# Reading a Binding Surface on a Folate-Pathway Kinase

The target is 2-amino-4-hydroxy-6-hydroxymethyldihydropteridine diphosphokinase from Thiofilum, an enzyme of folate biosynthesis; the sequence shown may be one domain of it.

Target sequence: MSESKTLHQVYLGLGSNIEPEYHLCALLQRLKATFGELTLSAAYRTKAVGFVGDDFINLVVGFKTDWSANELIEHLKQTEQALGRSHQQGYQARTVDADLLLYEGTLIAHKDIERYPFVLYPLVELAPTLVHPIQHCTLSELAERLQLPRTEMQITTLKCEFE

The site mixes two characters. I73, L100 and I108 of the target offer greasy surface, while its K111 and R115 bring positive charge and its D99 and D112 negative charge. The binder is a 92-residue minibinder that meets this surface with its helices 2 and 3.

Starting binder sequence: LIPELMELGEIEVIIVGEALKEYAKENGVELDEKEFEVVFYYRMEKFYDRVEHMLENGAITDEEAVEEFVEEVEAIKLSFVASIEIKAEELQ

Computed backbone of the complex, before any changes:
Amino acid sequence: MSESKTLHQVYLGLGSNIEPEYHLCALLQRLKATFGELTLSAAYRTKAVGFVGDDFINLVVGFKTDWSANELIEHLKQTEQALGRSHQQGYQARTVDADLLLYEGTLIAHKDIERYPFVLYPLVELAPTLVHPIQHCTLSELAERLQLPRTEMQITTLKCEFE
Amino acid sequence: LIPELMELGEIEVIIVGEALKEYAKENGVELDEKEFEVVFYYRMEKFYDRVEHMLENGAITDEEAVEEFVEEVEAIKLSFVASIEIKAEELQ
């Protein structure tokens, strides 16, 4: 019987531009069933980047898990495949995308965090005091410094039914 | 170009992994080598997909893609340098 396990704080960037309300809720339901309690940022409607396509809905989710990084990454790949059929075409039309932003002890997607407002601002909502170990400031301070444009982000409502 | 970058990635995972192992040792901690490799390939697979798309659309040149490759590998390295330093501080 397991005695105690180290819990790792995880943050995922979630996005979809194909029936995004349906697919993101399906993704969140799967994440909740597997990992338990989730913390959600606000959801944002954003323009498709690099392609002509429908708008995305993006948000960040946080949770804790005793899973290894390997187990988590494999699960995310399997979950994307089960919910999506278009991800093999690059960024053109994705059913759902679940990107690992942080796995405790390692800030995995720091370039994306610094580059994309639809990653940075929702993450700041959940972890404003988290210290960026490379920039040596909090995520709130980073957001104030970078001033990434928010003009293509509009807060929206994502209503999901959880059991 | 993408196949050539992927071949370079196979070399870089070894070079960066060895450098990180040595840095961890200098700081009195151990590198979780499996975690590093998993994260490296996860990040690089997403990188290759993104850059392939951008090249196909003409959003970047071959030269810019190589620069992005170097930056992506360095970013992964820096993430693990920071992780090592945090673990070392926790032991103090």
């Amino acid at each position: 019987m397991s005695e105690s396990k180290t819990l790792h704080q995880v943050y995922l960037g979630l996005g979809s531009n194909i029936e995004p309300e349906y697919h993101l809720c399906a993704l969140l339901q799967r994440l909740k069933a597997t990992f338990g309690e989730l913390t959600l940022s606000a959801a944002y409607r954003t323009k498709a980047v690099g392609f002509v396509g429908d708008d995305f809905i993006n948000l960040v989710v946080g949770f804790k898990t005793d899973w290894s990084a390997n187990e988590l990454i494999e699960h995310l790949k399997q979950t994307e495949q089960a919910l999506g059929r278009s991800h093999q075409q690059g960024y053109q039309a994705r059913t759902v995308d679940a990107d690992l932003l942080l796995y405790e002890g390692t800030l995995i997607a720091h370039k994306d965090i610094e580059r994309y407002p639809f990653v940075l601002y929702p993450l700041v909502e959940l972890a404003p005091t988290l210290v960026h170990p490379i920039q040596h400031c909090t995520l709130s301070e980073l957001a104030e410094r970078l001033q990434l444009p928010r003009t293509e982000m509009q807060i929206t409502t994502l209503k999901c039914e959880f059991e | 170009l993408i196949p050539e970058l992927m071949e370079l990635g196979e070399i870089e995972v070894i070079i960066v992994g060895e450098a990180l192992k040595e840095y961890a040792k200098e700081n009195g901690v151990e590198l979780d080598e499996k975690e590093f490799e998993v994260v490296f390939y996860y990040r690089m697979e997403k990188f290759y997909d993104r850059v392939e798309h951008m090249l196909e659309n003409g959003a970047i040149t071959d030269e810019e893609a190589v620069e992005e490759f170097v930056e992506e590998v360095e970013a992964i390295k820096l993430s693990f340098v920071a992780s090592i330093e945090i673990k070392a501080e926790e032991l103090q």

In the starting design, helix 2 sets V38, V39 and Y42 against the greasy patch, and helix 3 holds E68 and E71 near the target's basic residues. Every structure and every outcome here is a prediction computed from modelled complexes of target and binder, not a measurement.

## Helix 2 at positions 50 and 53

What happens when R50K, F80M and S83D enter the starting design together?

The R50K/F80M/S83D variant is predicted to be harmless, no better and no worse, so the starting design stays the current lead. Position 50 remains positively charged near the target's R115. F80 gives up its contact with T106, but D83 now hydrogen-bonds to T106 and rests against it, where S83 had bonded to the backbone of G105. The new T106 contact probably offsets the lost one.

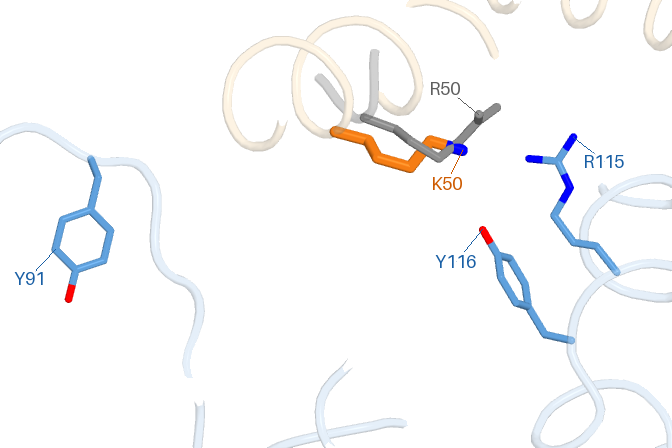
Close-up of R50K, with the old side chain gray, the new one orange and the target's Y91, R115 and Y116 blue. In every panel, a dashed line is a polar contact in that particular model; the text follows the consensus of the predictions, so the two can differ.

Next, Y41N/H53R swaps two ring-bearing side chains on helix 2 for polar ones. Does it help?

This variant ranks better and becomes the current lead. Position 41 has no steady target contact before or after. H53 only grazes the target's F51, and R53 ends up near R94, a residue of the same charge. Elsewhere, the binder's R43 gains a salt bridge with the target's D112. The contacts do not clearly account for the gain, and neither substitution can be credited alone.

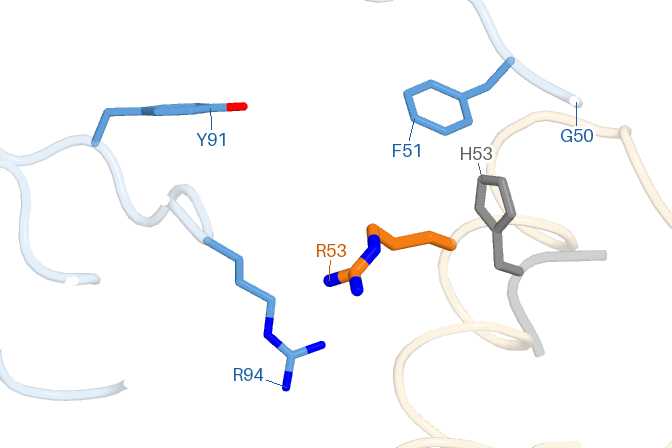
Close-up of H53R, with the target's G50, F51, Y91 and R94.

## Helix 3 beside H110, K111 and P133

Can helix 3 accept E74N/A75S, two small polar substitutions?

The predicted effect is neutral, and the lead is unchanged. Residue 74 makes no steady contact either way. A75 bonds to H110 through its own backbone and rests against H110 and K111; S75 still hydrogen-bonds to H110 and keeps touching K111. Serine is barely larger than alanine, which probably explains why the fit survives.

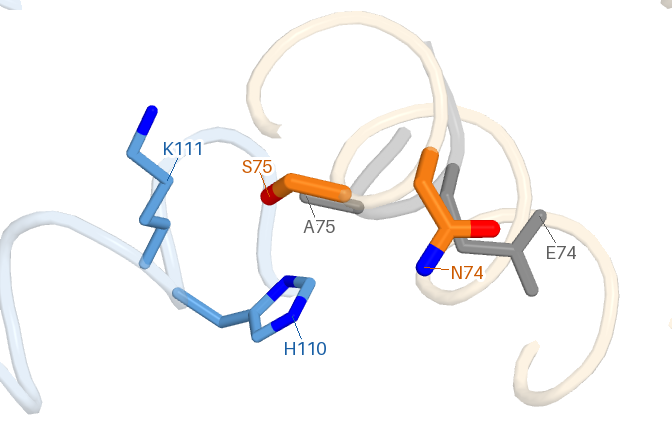
Close-up of A75S and E74N, with the target's H110 and K111.

What of E35T/A82S, which removes a charge from helix 2 and adds a hydroxyl to helix 3?

Predicted affinity neither rises nor falls, so this variant is not carried forward. E35 rests against the target's A69, which T35 merely brushes. A82 sits on P133, while S82 makes only light contact with P133 and I134. The binder's E72 meanwhile gains a salt bridge with K111, an attraction that may balance the looser contacts.

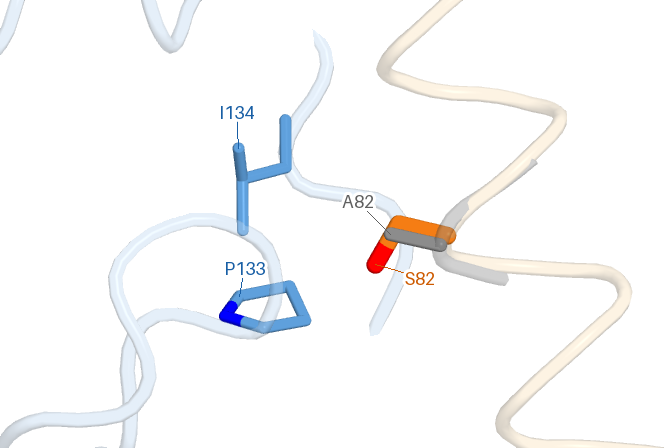
Close-up of A82S, with the target's P133 and I134.

## Helix 2 over I73, L100 and I108

K34E/Y42E places two acids on helix 2. How does the lead respond?

It is computed to be unfavorable, and the lead stands. Residue 34 grazes the target's N70 as either lysine or glutamate. Y42 starts out against I73 and L100, with hydrogen bonds to the backbone of A98 and L100. E42 keeps I73 and touches K77, but loses L100 and both bonds. A charged side chain is probably a poor substitute for an aromatic one beside L100.

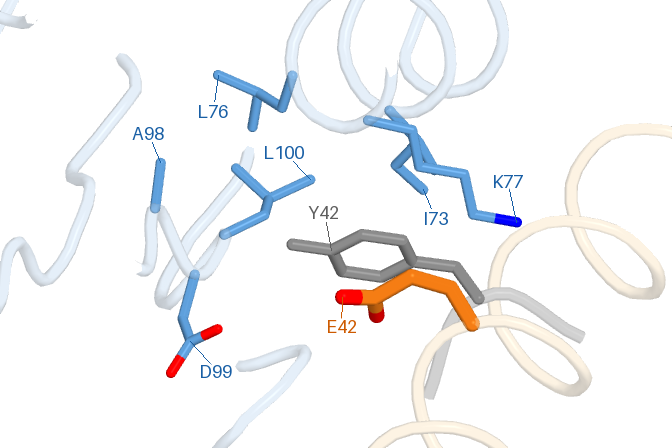
Close-up of Y42E, with the target's I73, L76, K77, A98, D99 and L100.

Would V39N/K77I/L78S, which makes two greasy positions polar and one charged position greasy, be tolerated?

This variant ranks worse and is set aside. V39 rests on the target's I108, whereas N39 only skims I73 and I108. L78 already has light contact with H110 and I134, and S78 keeps just a trace of I134. The binder's residue 77 touches nothing steadily. R43 also loses I108 and its salt bridge with D112, and E68 loses its salt bridge with K111. Polar asparagine probably suits the greasy I108 less well than valine does.

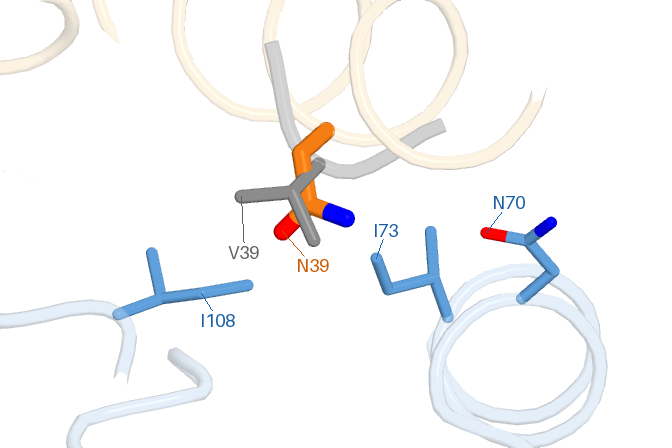
Close-up of V39N, with the target's N70, I73 and I108.

Now Y42T/A75Y/L78V shrinks position 42 and enlarges position 75. Which way does the balance tip?

Neither way: the variant is predicted to be harmless, and the lead is kept. T42 loses L100 and the backbone bonds to A98 and L100, but holds I73 and bonds to the target's K77. Y75 spreads over H110, K111, E114 and I134 and bonds to E114, while V78 rests against I134. R43 trades its D112 salt bridge for a bond to the backbone of A109. The larger side chain at 75 may make up for the smaller one at 42.

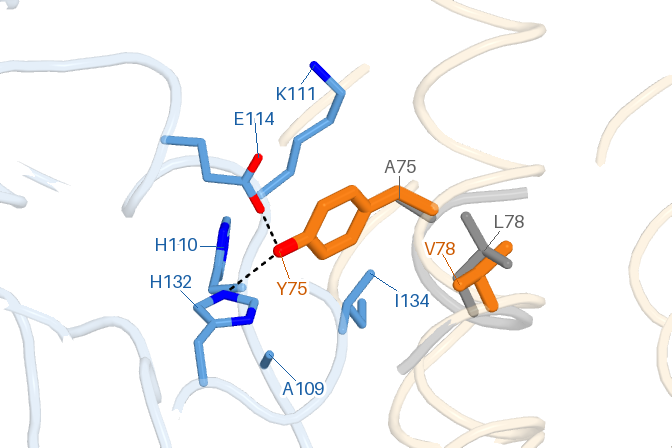
Close-up of A75Y and L78V, with the target's A109, H110, K111, E114, H132 and I134.

## Position 43 and its neighbours

R43F/A75S/I86M exchanges a charged side chain for an aromatic one, alongside two milder changes. Is that a good trade?

Predicted affinity rises, and this variant becomes the current lead. R43 lies on I108 and A109 and pairs with the target's D112; F43 gives up that salt bridge and rests on I108 and H110. S75 bonds to the backbone of K111, and M86 moves from P133 to L107. E35 also reaches T106, and E72 bonds to H110. An aromatic ring probably suits greasy I108 better than a charged chain does, though the three substitutions are not separated.

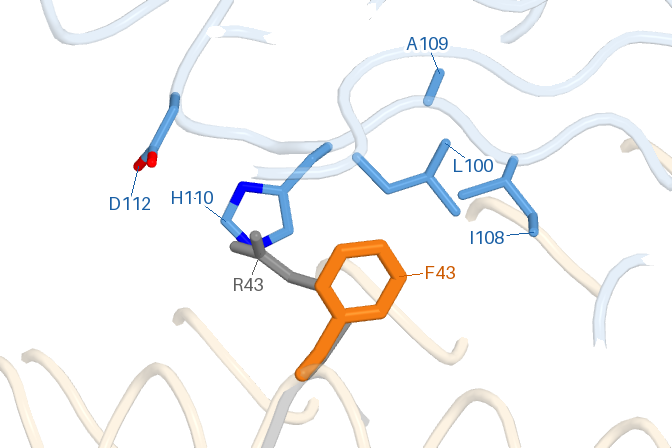
Close-up of R43F, with the target's L100, I108, A109, H110 and D112.

Does K34Y/A82Y, which adds a tyrosine to each helix, improve on that?

The predicted effect is negative, and the lead holds. The direct contacts look sound: Y34 rests on the target's N70, which K34 only grazes, and Y82 stays on P133. Nearby, though, E35 loses T106, R53 loses R94, and E71 swaps its salt bridge with R115 for one with K111. The added bulk may disturb these neighbours.

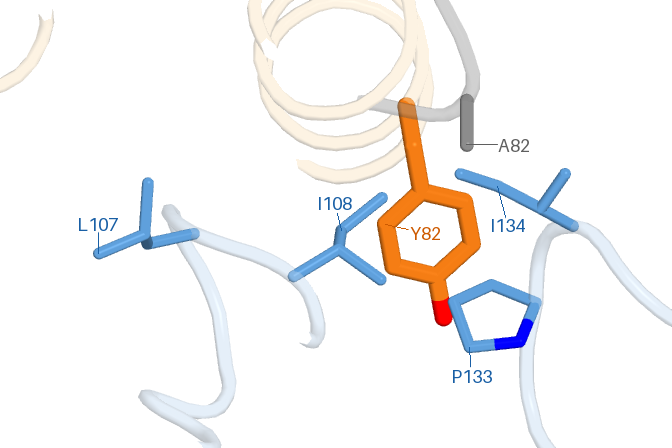
Close-up of A82Y, with the target's L107, I108, P133 and I134.

How does the lead take F43R/E72Q/A82K, which returns arginine to position 43, removes a negative charge and adds a positive one?

It ranks worse and is dropped. R43 recovers its salt bridge with the target's D112 and touches I108 and A109, while K82 rests on P133 and I134. Q72, however, only skims K111, where E72 had a salt bridge, and it loses the bond to H110. Losing the negative charge beside a lysine is a likely part of the cost, but the edits come as a set.

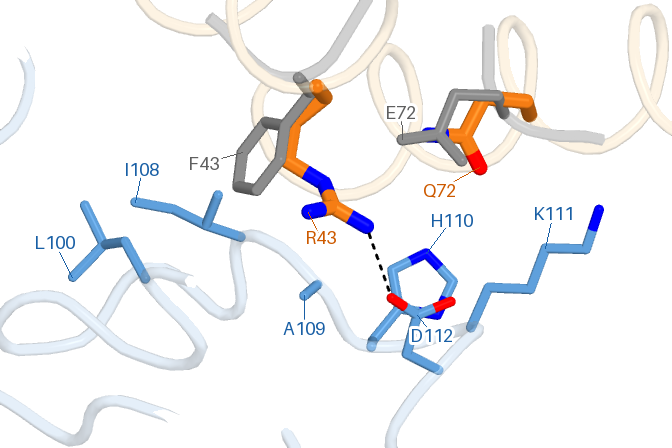
Close-up of F43R and E72Q, with the target's L100, I108, A109, H110, K111 and D112.

V38E/E72I puts an acid where there was a greasy residue, and a greasy residue where there was an acid. What follows?

The exchange is predicted to be harmful, and the lead is unchanged. V38 touches the target's N70 and I73; E38 keeps only N70. I72 has no steady contact in place of E72's bonds to H110 and K111. E68 loses its salt bridge with K111 as well. Each new side chain seems mismatched to its surroundings, charge near I73 and grease near K111.

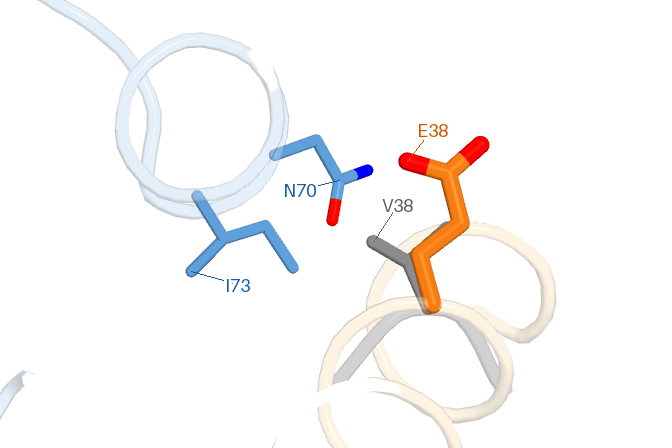
Close-up of V38E, with the target's N70 and I73.

Could F43R work better when paired with S75D?

No, the pair is computed to be unfavorable, and F43 and S75 remain. This time R43 bonds to the backbone of A109 and rests on H110, without the contact to I108. D75 merely grazes A109, H110, K111 and I134, although its charge is opposite to that of K111. Exchanging a ring for a charged chain beside I108 is the likelier weakness, but the pair does not isolate it.

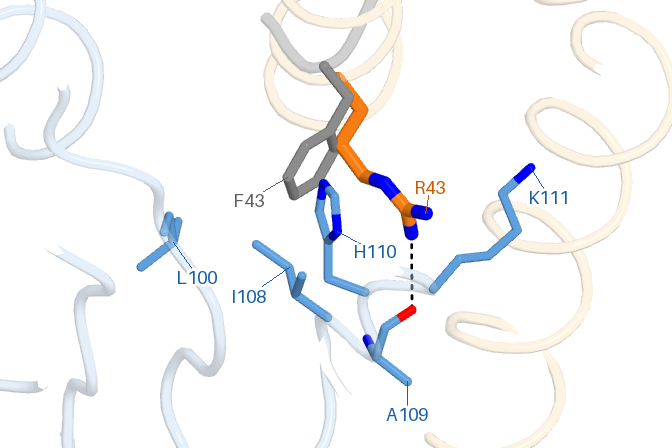
Close-up of F43R, with the target's L100, I108, A109, H110 and K111.

What about V39I/F43D/A59H, which lengthens one greasy side chain, makes position 43 acidic and alters a loop?

Predicted affinity falls, so the lead stays. I39 does well on contacts, touching the target's A69 as well as I108. D43 only brushes I108, and H59 loses the contact A59 has with G50. A small acid probably cannot replace the aromatic ring at 43, though A59H may share the blame.

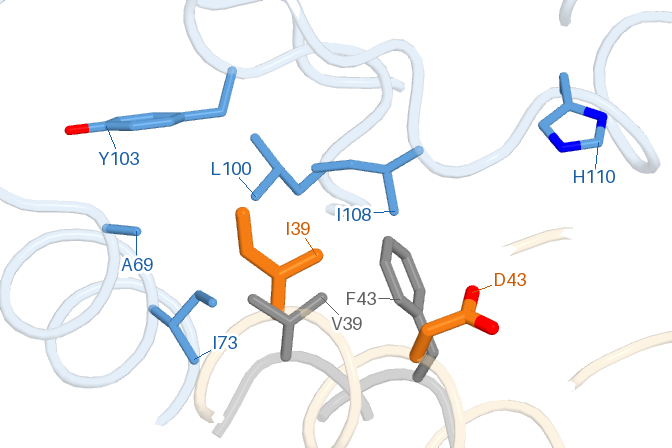
Close-up of V39I and F43D, with the target's A69, I73, L100, Y103, I108 and H110.

## The basic patch at K111 and R115

K34R/E45D/E72D keeps every charge and changes only side-chain shape and length. Does so gentle a variant matter?

It does: the predicted effect is positive, and this variant becomes the current lead. Residue 34 still only grazes N70, and residue 45 has no steady contact. E72 contacts H110 and pairs with K111, whereas D72 forms a salt bridge with the target's R115. R50 now bonds to Y116 and rests against it. Negative charge at 72 suits this basic patch, and the shorter acid may fit better, but three substitutions arrive together.

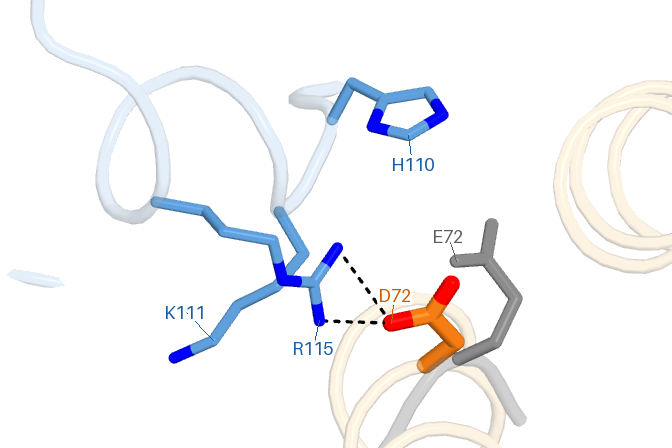
Close-up of E72D, with the target's H110, K111 and R115.

If position 50 must simply be positive, R50K/V66T/S75D should be mild. Is it?

Far from it: this variant ranks far worse, and the lead is kept. K50 forms a salt bridge with the target's D112 but loses Y116 entirely. D75 stays against K111, and residue 66 touches nothing steadily. D72 loses its salt bridge with R115, and S79 its bond to the backbone of A109. Charge alone is probably not enough at 50 once Y116 is within reach.

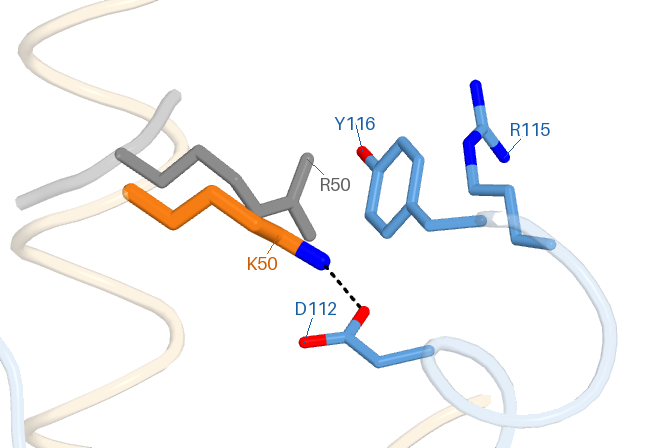
Close-up of R50K, with the target's D112, R115 and Y116.

## Helix 2 again, at 42 and 43

Y42F/E52R/M86I removes one hydroxyl, reverses one charge and restores isoleucine at 86. How much can that cost?

A great deal: it is predicted to be strongly harmful and is not adopted. The modelling gives no trustworthy placement for this variant, so its new contacts cannot be read. What is at stake is known: Y42 hydrogen-bonds to the backbone of A98 and L100, and M86 rests on L107. Phenylalanine lacks the hydroxyl needed for those bonds, a plausible part of the loss.

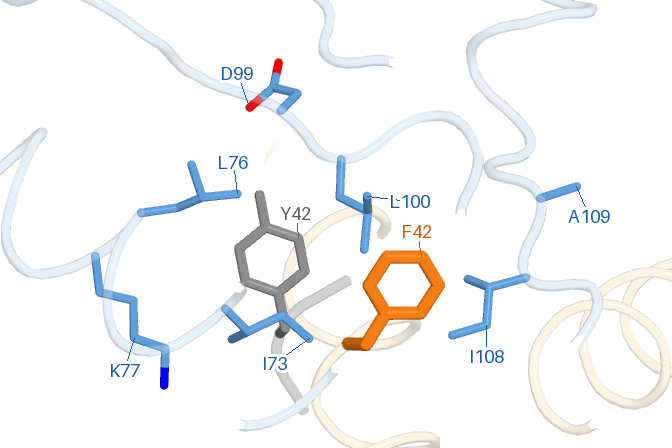
Close-up of Y42F laid onto the earlier design's pose, with the target's I73, L76, K77, D99, L100, I108 and A109.

Is F43N/E56G, with a small polar side chain at 43, any kinder?

It ranks worse, and F43 stays. F43 now rests on L100, I108 and H110, while N43 only skims I108 and H110. E35 loses T106 too. Residue 56 has no steady contact in either form. Asparagine is probably too small and too polar to fill the ring's place.

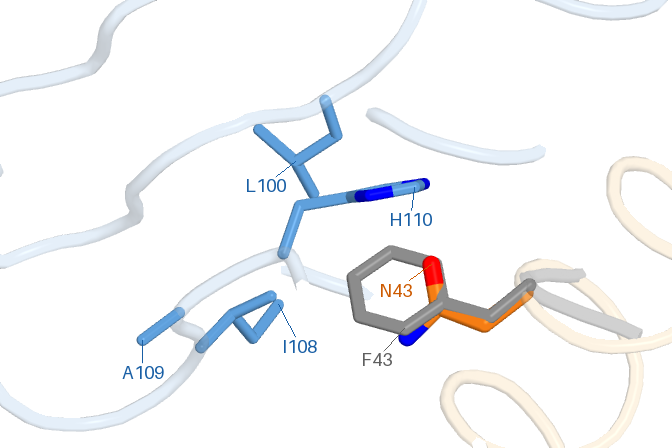
Close-up of F43N, with the target's L100, I108, A109 and H110.

## Positions away from the surface

E22K/E64Q alters residues on helices 1 and 3 that do not steadily touch the target. Should it matter?

It is computed to be highly unfavorable, and the lead remains. Neither position gains a contact, yet E35 loses T106, R50 no longer rests against Y116, and S79 loses its bond to the backbone of A109. The contacts show what is lost but not why.

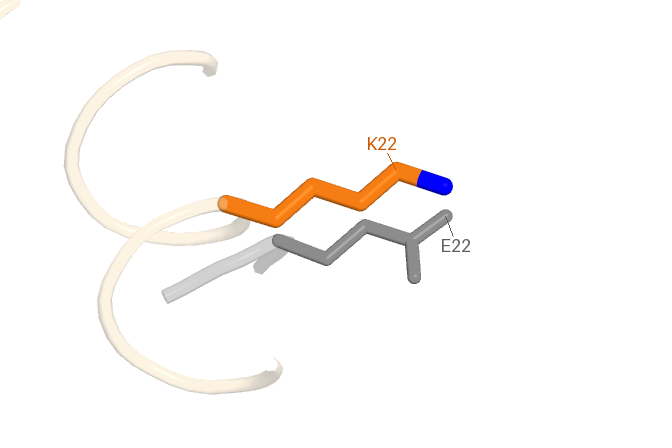
Close-up of E22K, with no target residue close enough to be drawn.

The overall best is therefore the lead set by K34R/E45D/E72D, which also carries Y41N/H53R and R43F/A75S/I86M. It ranks far better than the starting design.

Final binder sequence: LIPELMELGEIEVIIVGEALKEYAKENGVELDEREFEVVFNYFMDKFYDRVERMLENGAITDEEAVEEFVEDVESIKLSFVASIEMKAEELQ

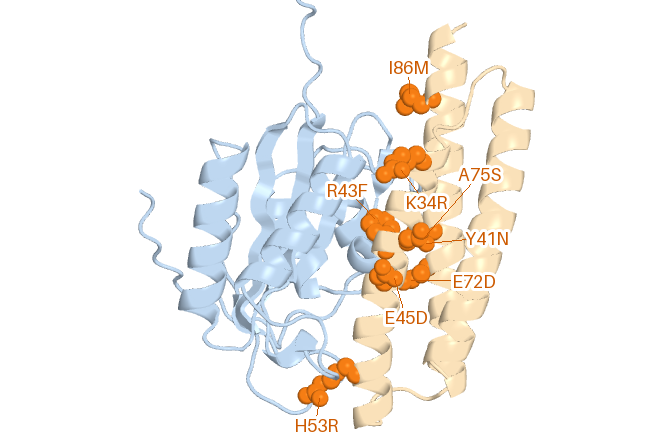
The whole final complex, with the target pale blue, the binder pale orange and the side chains that differ from the start as orange spheres.

## What this target wants from a binder

The predictions favor a greasy stripe on helix 2. V38 and V39 suit I73 and I108 of the target, and the variants with V38E or V39N rank worse. Position 42 seems to want tyrosine, which offers both a ring and a hydroxyl; threonine is tolerated only alongside other changes. Position 43 favors phenylalanine: every variant that replaces it with arginine, aspartate or asparagine ranks worse, though always in company.

Around K111 and R115, the predictions favor an acid at 72, with aspartate in the best design and glutamine or isoleucine in weaker ones. Arginine at 50 appears valuable for reaching Y116, though lysine was harmless before that contact formed. Position 75 accepts alanine or serine, and even tyrosine in one neutral variant, while both variants with aspartate there rank worse. At 82, small side chains look safer than tyrosine or lysine.

What to avoid, then, is charge against the greasy stripe, lost acidity at 72, and the assumption that a residue is free to change because it does not touch the target. Most substitutions were tried in groups, so these are leanings, not rules.